Recognition of a class F sortase by a nanobody

The site on this class F sortase from Pseudonocardiaceae posed a problem of mixed chemistry. Aromatic and aliphatic side chains, which favor burial, lay among charged groups, which are costly to strip of water unless a suitable partner replaces it. A nanobody (VHH) had to accommodate both.

Target sequence: MTASSAPTTVTTPPPGQRPGTIRLAAGGSARLVRREITPDGTLPIPESLDEAAWWGVGLGAPNGAAVLSGHVNWRGRTGPFDELWRAERGQPVTISDAAGLRWTYRVTEILTLHKDELPRHAERLFNARGPHRVVLVTCGGDFVGGTDGYRDNRIVVAEPVSPQAHLN

Starting nanobody: DVQLVESGGGLVQPGGSLRLSCAASGDTSNFLFMGWYRQAPGKQRELVATIFGLGIIRYADSVKGRFTISRDNAKNTVYLQMNSLRPEDTAVYYCNAQVVDRSGTGYEYWGQGTLVTVSS

This is the structural model for those sequences.
Amino acid sequence: MTASSAPTTVTTPPPGQRPGTIRLAAGGSARLVRREITPDGTLPIPESLDEAAWWGVGLGAPNGAAVLSGHVNWRGRTGPFDELWRAERGQPVTISDAAGLRWTYRVTEILTLHKDELPRHAERLFNARGPHRVVLVTCGGDFVGGTDGYRDNRIVVAEPVSPQAHLN
Amino acid sequence: DVQLVESGGGLVQPGGSLRLSCAASGDTSNFLFMGWYRQAPGKQRELVATIFGLGIIRYADSVKGRFTISRDNAKNTVYLQMNSLRPEDTAVYYCNAQVVDRSGTGYEYWGQGTLVTVSS
Repeated sequence: MTASSAPTTVTTPPPGQRPGTIRLAAGGSARLVRREITPDGTLPIPESLDEAAWWGVGLGAPNGAAVLSGHVNWRGRTGPFDELWRAERGQPVTISDAAGLRWTYRVTEILTLHKDELPRHAERLFNARGPHRVVLVTCGGDFVGGTDGYRDNRIVVAEPVSPQAHLN
Repeated sequence: DVQLVESGGGLVQPGGSLRLSCAASGDTSNFLFMGWYRQAPGKQRELVATIFGLGIIRYADSVKGRFTISRDNAKNTVYLQMNSLRPEDTAVYYCNAQVVDRSGTGYEYWGQGTLVTVSS
């Protein structure tokens, strides 16, 4: 067993989880779609409720942040990242990549950042260096007015777990 | 591979200005972060300024209001305009880039540095 910054790999898809998806602790689920950060530096917004936009490093990368943006709600329906507002440290995050390999993470950091504060944290949260991690970011939160109807990002950082994760 | 080449350093009097350039060459795919760090003799390397994507900019408190980072997307070049220079700005200035390739692997590159000396 390796104590590693890299996620544990599995040769077969996890039961009950489709390839190319993320599963959260309370059952939130989304398809992963690769998107690039916008030219003005804003986080990608997924085009449908059941998607999460993925940018940054890859799931198998030895270092750096794989960043996922997902909806809290959209057109009156609850999105898969709504549960991030109730996230707790230690909760599991399971990703099955396009090839069906399982990547298991555990929540280690949770923060809420006003849009104006994001620049102060962007390098720390999203850099391509440092320990490999998944960074989950909401595309919404409390409606407070503004460009998207939301002012805050809920951010959940999860780090790789050992091969003995019980999500299979 | 990516190579980063800094230019524009030199000797300048206090209150003067310099403009540093960092040209990237090689496999210049997607840059995630580009920026400037500096190291004075006997000190640790410290952040001066970074630009994330094309729009998120961070400055060290010590240079805020005096230095401006910018990026020319067409030339894969980042600049540092340094105004109102002080003796404590004397350092070797290093360009840094973080790149994610098509396979999703992250890399970090450093230039060799350009010396800035601010002295009467």

None of these binders was made or assayed, and all structures and binding effects were computed. Residues are numbered sequentially along each chain, not by an antibody convention. Each design was built on the baseline, the best sequence up to that point, and compared with it.

Design 1. With Q98E and E108D, both in CDR3, predicted binding strength fell below the baseline. The binder's Gln98 had hydrogen-bonded to the target's Glu123 and the backbone of Ala128, and lay against Arg129, which formed a salt bridge with binder Glu108. The variant had no reliable pose, and the loss could not be divided between the mutations. Both were dropped.

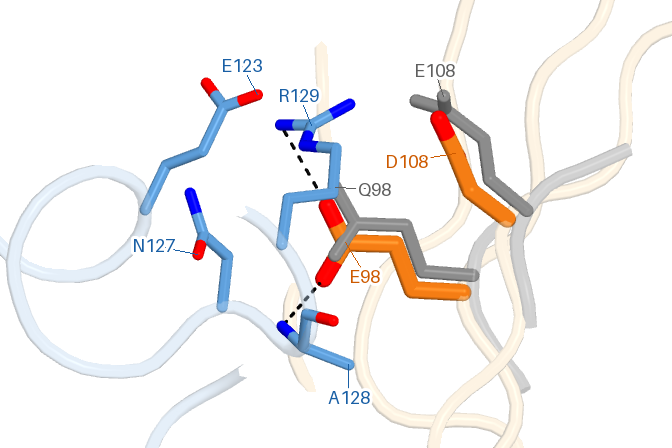
Q98E and E108D near Glu123, Ala128 and Arg129, with old side chains in gray, new ones in orange and target residues in blue. In every panel, a dashed line is a polar contact in that particular model; the text goes by what most predictions agree on, which may be fewer bonds.

Design 2. For F33T in CDR1, the model expected binding to fall. The binder's Phe33 had rested against the target's Ala122, Glu123, Phe126 and Asn127, at the end of a helix. No dependable pose emerged, but a small, branched threonine probably could not cover the same surface as the ring. Phenylalanine stayed.

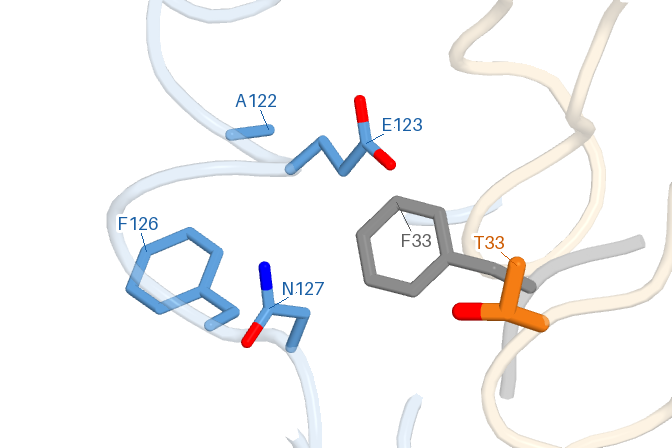
F33T beside target Ala122, Glu123, Phe126 and Asn127.

Design 3. Q98E alone was predicted to destabilize binding, and was rejected. Glutamine's amide can donate a hydrogen bond to the target's Glu123, whereas glutamate has a similar shape but offers only acceptors and a negative charge. Repulsion was a plausible cause, although the complex could not be modelled with confidence.

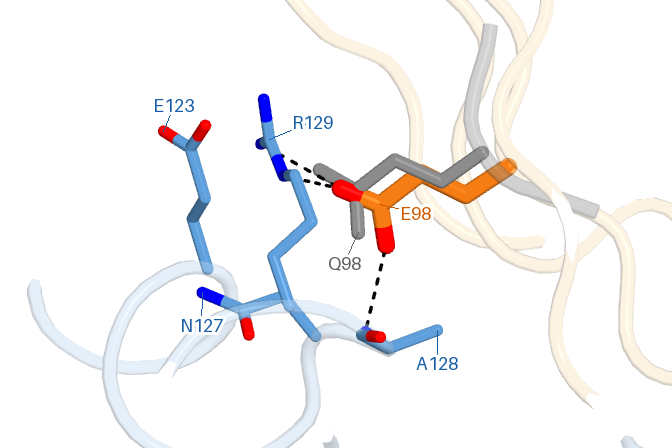
Q98E with target Glu123, Asn127, Ala128 and Arg129.

Design 4. E108D alone was computed to leave complex formation about unaffected. Although shorter by a methylene, the binder's Asp108 kept both the packing and the salt bridge with the target's Arg129, which also gained a hydrogen bond from binder Asn96. This tolerance pointed to Q98E as the liability in design 1. The baseline retained Glu108.

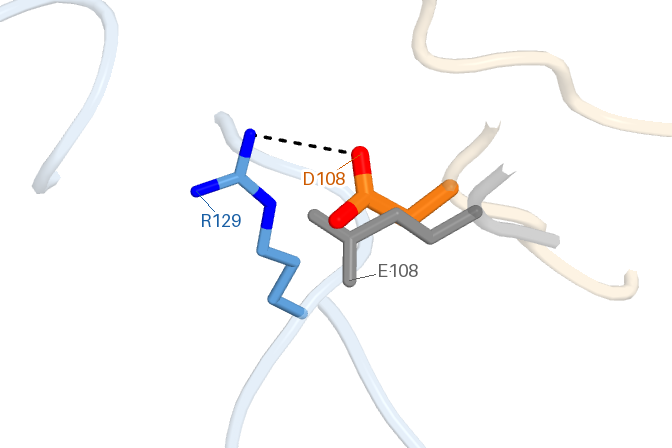
E108D next to target Arg129.

Design 5. Predicted affinity after E108G stood below that of the baseline, and the mutation was discarded. Glycine removed the carboxylate that had paired with the target's Arg129 and also loosened the backbone. Its pose was uncertain, but the contrast with aspartate suggested that an acidic group mattered more here than its exact reach.

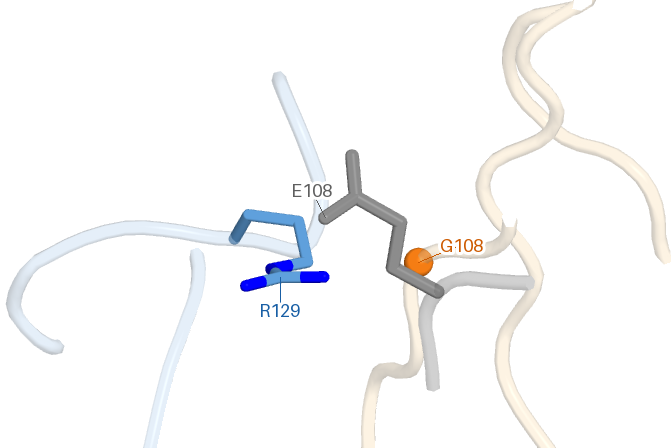
E108G next to target Arg129.

Design 6. The computed call for F33S was a loss of binding. Serine, like threonine, put a small hydroxyl-bearing side chain where the ring had met the target's Phe126 and its neighbors. Again there was no trustworthy structure, and lost nonpolar packing was the likely explanation. Phe33 was kept.

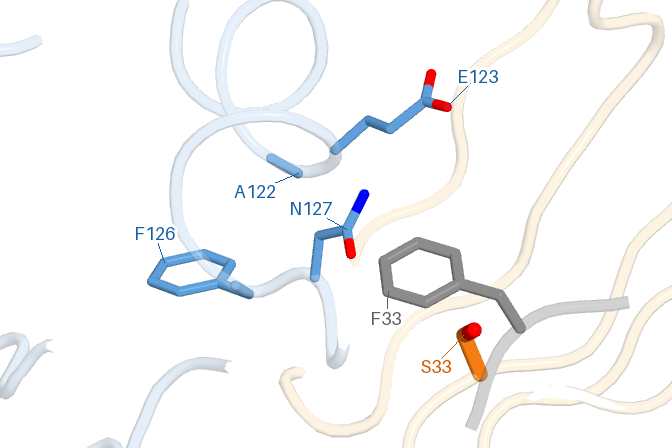
F33S beside target Ala122, Glu123, Phe126 and Asn127.

Design 7. With F52W in CDR2 and G104P in CDR3, predicted binding strength lay far below the baseline. The binder's Phe52 had sat among the target's Ile37, Trp55, Ala122 and Phe126, while Gly104 shared a backbone hydrogen bond with target Gly58. Tryptophan may have crowded the hydrophobic patch, and proline, which restricts the backbone and lacks an amide hydrogen, may have broken that bond. No reliable pose distinguished these possibilities, and neither mutation was kept.

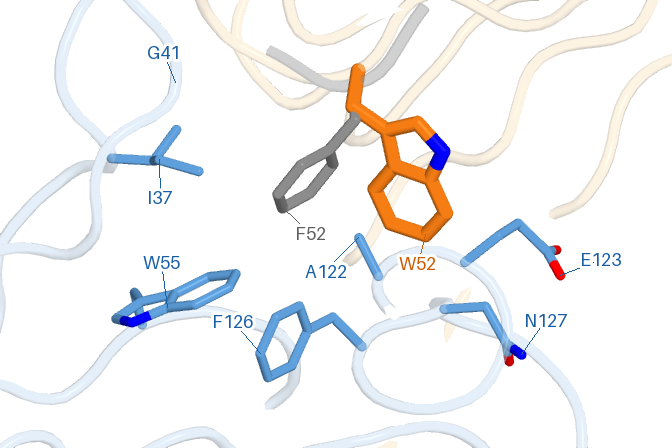
F52W, laid onto the earlier design's pose, among target Ile37, Trp55, Ala122 and Phe126.

Design 8. For L32I with F33W, both in CDR1, the model expected binding to fall. The binder's Leu32 had leaned on the target's Trp55. Isoleucine moved the side-chain branch toward the backbone, while tryptophan enlarged the ring facing target Phe126. Either could have spoiled the fit, but the pose was too uncertain to tell. Both were set aside.

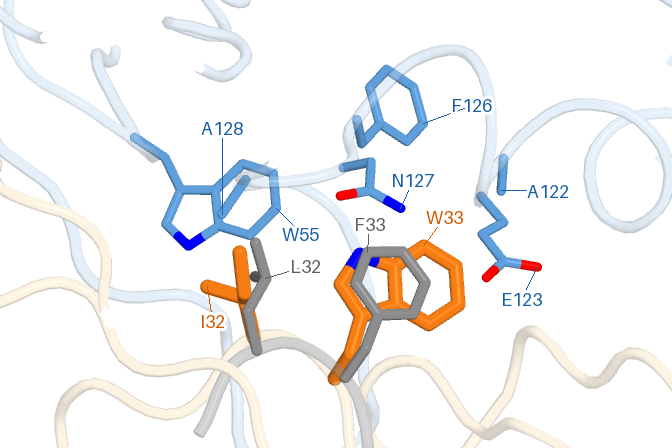
L32I and F33W with target Trp55, Ala122, Glu123 and Phe126.

Design 9. F52L in CDR2 with S103G in CDR3 was predicted to stabilize binding. The binder's Leu52 kept the packing on target Ile37 and Trp55 but gave up that on Ala122 and Phe126. Ser103 had made no steady contact, and Gly103 only grazed target Gly16 and Gln17. Elsewhere, binder Gln98 settled against target Asn127, and binder Lys64 came near the like charge of target Arg120. These contacts did not clearly explain the gain; an easier fit for leucine or a more pliable loop might have contributed. Both mutations entered the baseline.

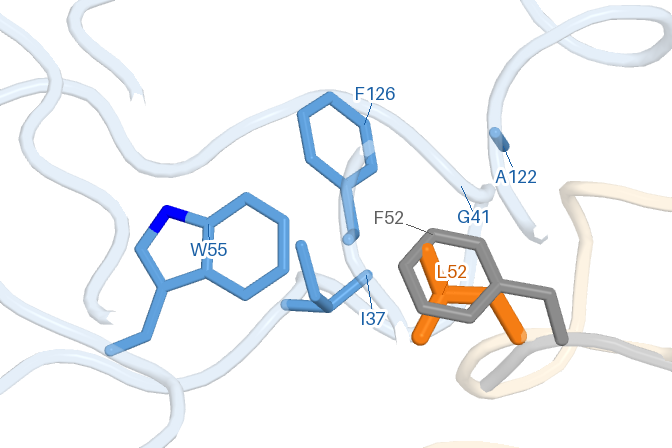
F52L among target Ile37, Trp55, Ala122 and Phe126.

Design 10. R58D in CDR2 was computed to favor complex formation. The binder's Arg58 had only brushed the target's Pro119 and Arg120, whereas Asp58 packed against both, and the binder's framework residue Asp61 gained a salt bridge to Arg120. Reversing the charge probably let this face of the nanobody draw closer to the target arginine, so that the new ion pair formed at a neighboring position. R58D was carried forward.

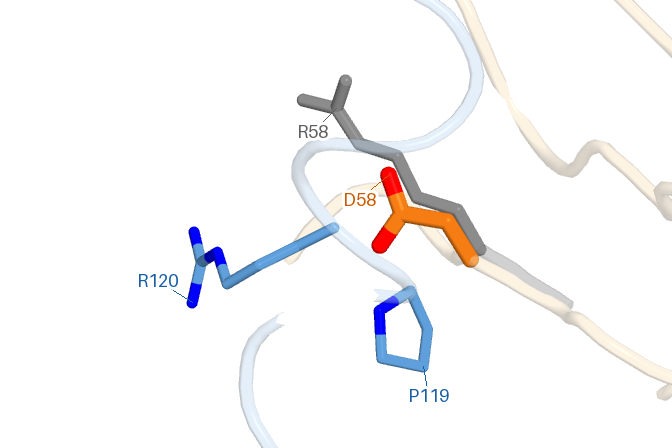
R58D beside target Pro119 and Arg120.

Design 11. Predicted affinity after L52I in CDR2 and G106T in CDR3 stood far below that of the baseline. By now the binder's Leu52 touched target Phe126 as well as Ile37 and Trp55, while Gly106 lay at the fringe of target Val57 and Ala128. Both replacements branch at the beta carbon, which could have disturbed the packing or the course of CDR3. The variant could not be placed reliably, and both were rejected.

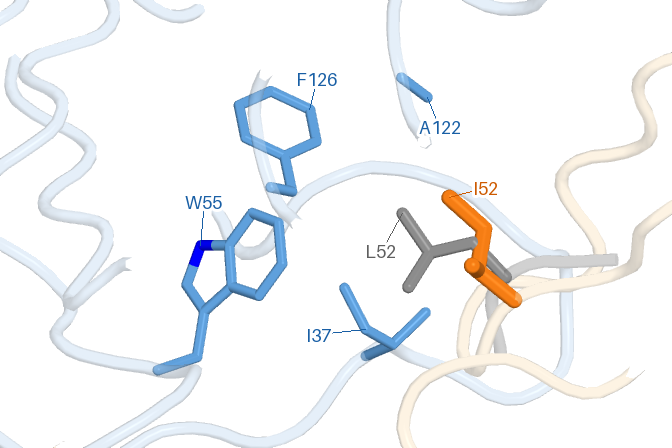
L52I, laid onto the earlier design's pose, with target Ile37, Trp55, Ala122 and Phe126.

Design 12. The computed call for N30S in CDR1 with I56L in CDR2 was essentially no change in binding. The binder's Asn30 had hydrogen-bonded to target Glu36, which Ser30 scarcely reached. Leu56 kept Ile56's contact with target Pro119 but traded Gly41 and Leu43 for Ala122, and binder Leu32 lost its hold on target Trp55. Either these contacts were modest contributors or the changes offset one another. The baseline stood.

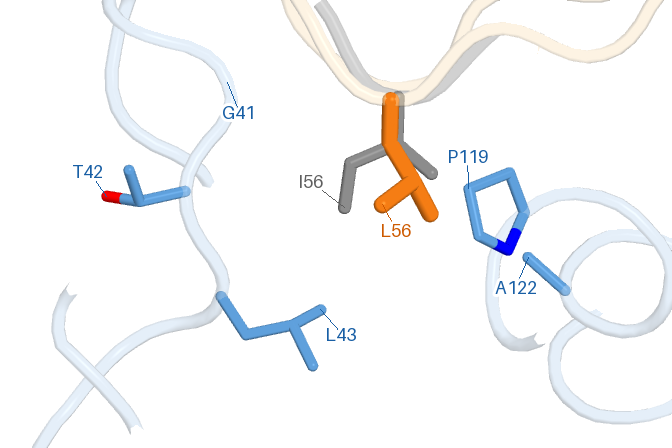
I56L with target Gly41, Leu43, Pro119 and Ala122.

Design 13. When Q98E was made on the current baseline, predicted binding strength fell far below it. The binder's Glu98 kept the contact with target Asn127 and the hydrogen bond to the Ala128 backbone, and even gained packing and a salt bridge with Arg129. However, the hydrogen bond to target Glu123 gave way to a close approach of like charges. As inferred in design 3, that exchange appeared costly, and the added ion pair did not repay it. Gln98 remained.

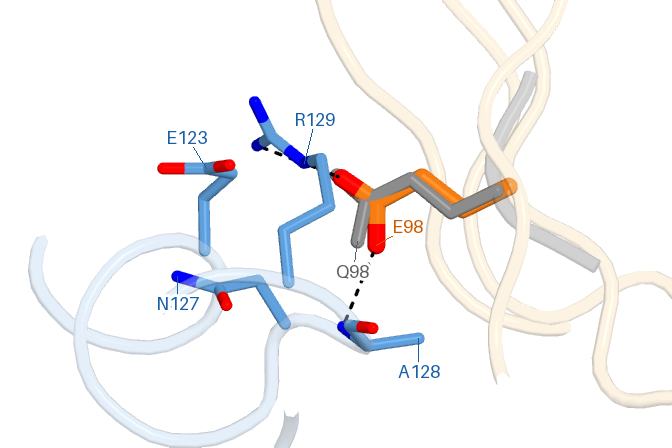
Q98E with target Glu123, Asn127, Ala128 and Arg129.

Design 14. For L52I with L54M, both in CDR2, the model expected binding to fall. The binder's Ile52 still met target Ile37 and Trp55 but touched Ala122 in place of Phe126, and Met54 lay on target Pro39 as Leu54 had. Isoleucine's shape or methionine's flexibility might have been responsible. L52I had now appeared in two weaker designs, though never alone, and neither mutation was adopted.

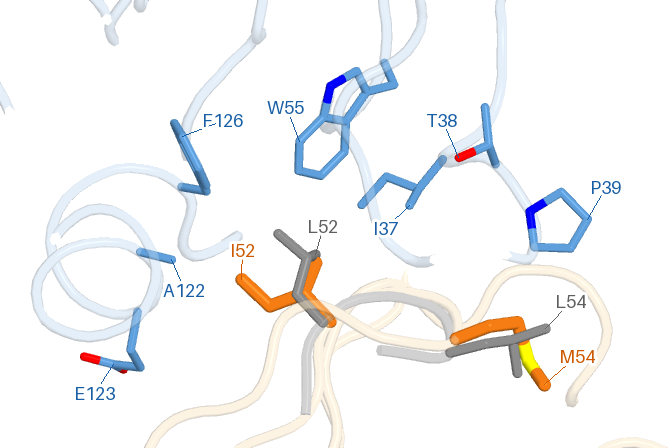
L52I and L54M with target Ile37, Pro39, Trp55 and Phe126.

Design 15. F33G in CDR1 with D58Y in CDR2 was predicted to destabilize binding severely. The binder's Gly33 made no steady contact where the ring had been, while Tyr58 still packed on target Pro119 and Arg120 but lacked aspartate's charge. Binder Leu52 slipped from target Ile37 and Trp55 to Ala122, and binder Val100 left target Gly56. A new hydrogen bond from binder Tyr37 to target Arg129, and packing of binder Gln98 on target Ala128, evidently did not compensate. The missing ring fitted the losses in designs 2 and 6, although D58Y may have contributed. Both were discarded.

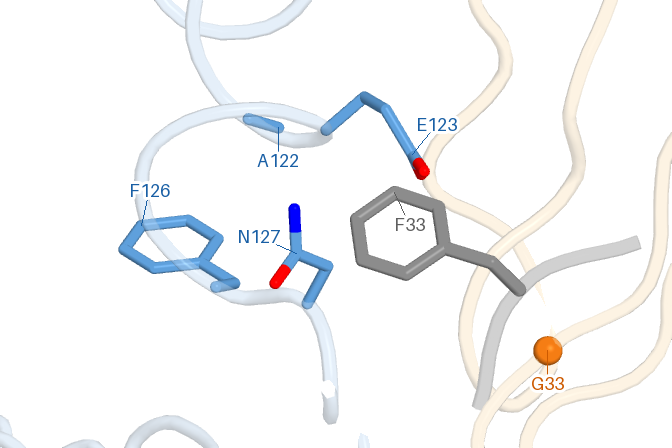
F33G beside target Ala122, Glu123, Phe126 and Asn127.

Design 16. F33Y in CDR1 with E108W in CDR3 was computed to disfavor complex formation strongly. Tyrosine added a hydroxyl to the ring that had packed against the target's Phe126, and tryptophan replaced the acidic partner of target Arg129 with neutral bulk. Loss of that salt bridge would agree with design 5, but without a dependable pose or a single mutant, tyrosine's share was unknown. Neither mutation was retained.

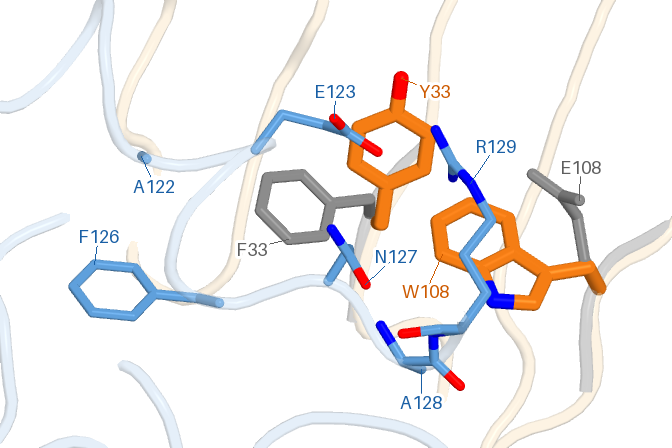
F33Y and E108W, laid onto the earlier design's pose, with target Ala122, Glu123, Phe126 and Arg129.

The best sequence overall was design 10, carrying F52L, R58D and S103G. It was predicted to bind far better than the starting nanobody, with moderate confidence in the modelled interface.

Final nanobody: DVQLVESGGGLVQPGGSLRLSCAASGDTSNFLFMGWYRQAPGKQRELVATILGLGIIDYADSVKGRFTISRDNAKNTVYLQMNSLRPEDTAVYYCNAQVVDRGGTGYEYWGQGTLVTVSS

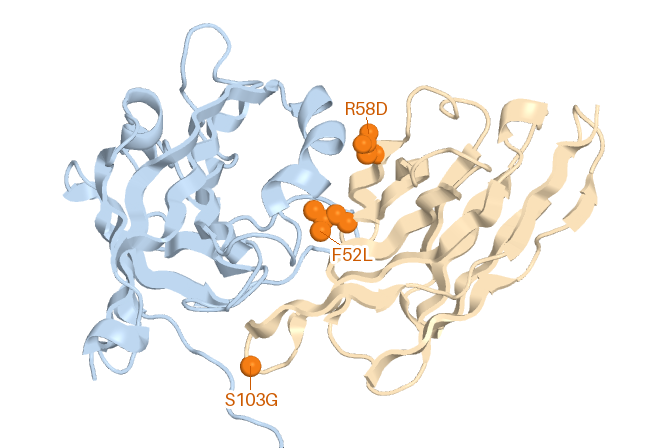
The final complex, with the target in pale blue, the binder in pale orange and side chains that differ from the start as orange spheres.

Against this target, the predictions favored a hydrophobic center bordered by matched polar groups. Binder position 33 was best served by phenylalanine against target Ala122, Glu123, Phe126 and Asn127; small residues fared poorly, and larger rings, tried only alongside other mutations, brought no benefit. Leucine at 52, adopted together with glycine at 103, suited the target's Ile37, Trp55 and Phe126. Binder Leu32, Leu54, Ile56 and Val100 extended the nonpolar contact, and Gly104 supplied a backbone hydrogen bond.

At the border, the predictions favored acidic partners for the target's arginines: aspartate at binder position 58, with Asp61 nearby, for Arg120, and glutamate or aspartate at 108 for Arg129. Position 98 called for glutamine's neutral hydrogen-bond donor facing target Glu123. The clearest things to avoid were an acid at 98, arginine at 58, and loss of the ring at 33 or the carboxylate at 108. Tryptophan or isoleucine at 52, proline at 104 and threonine at 106 were also suspect, though each was judged only in combination.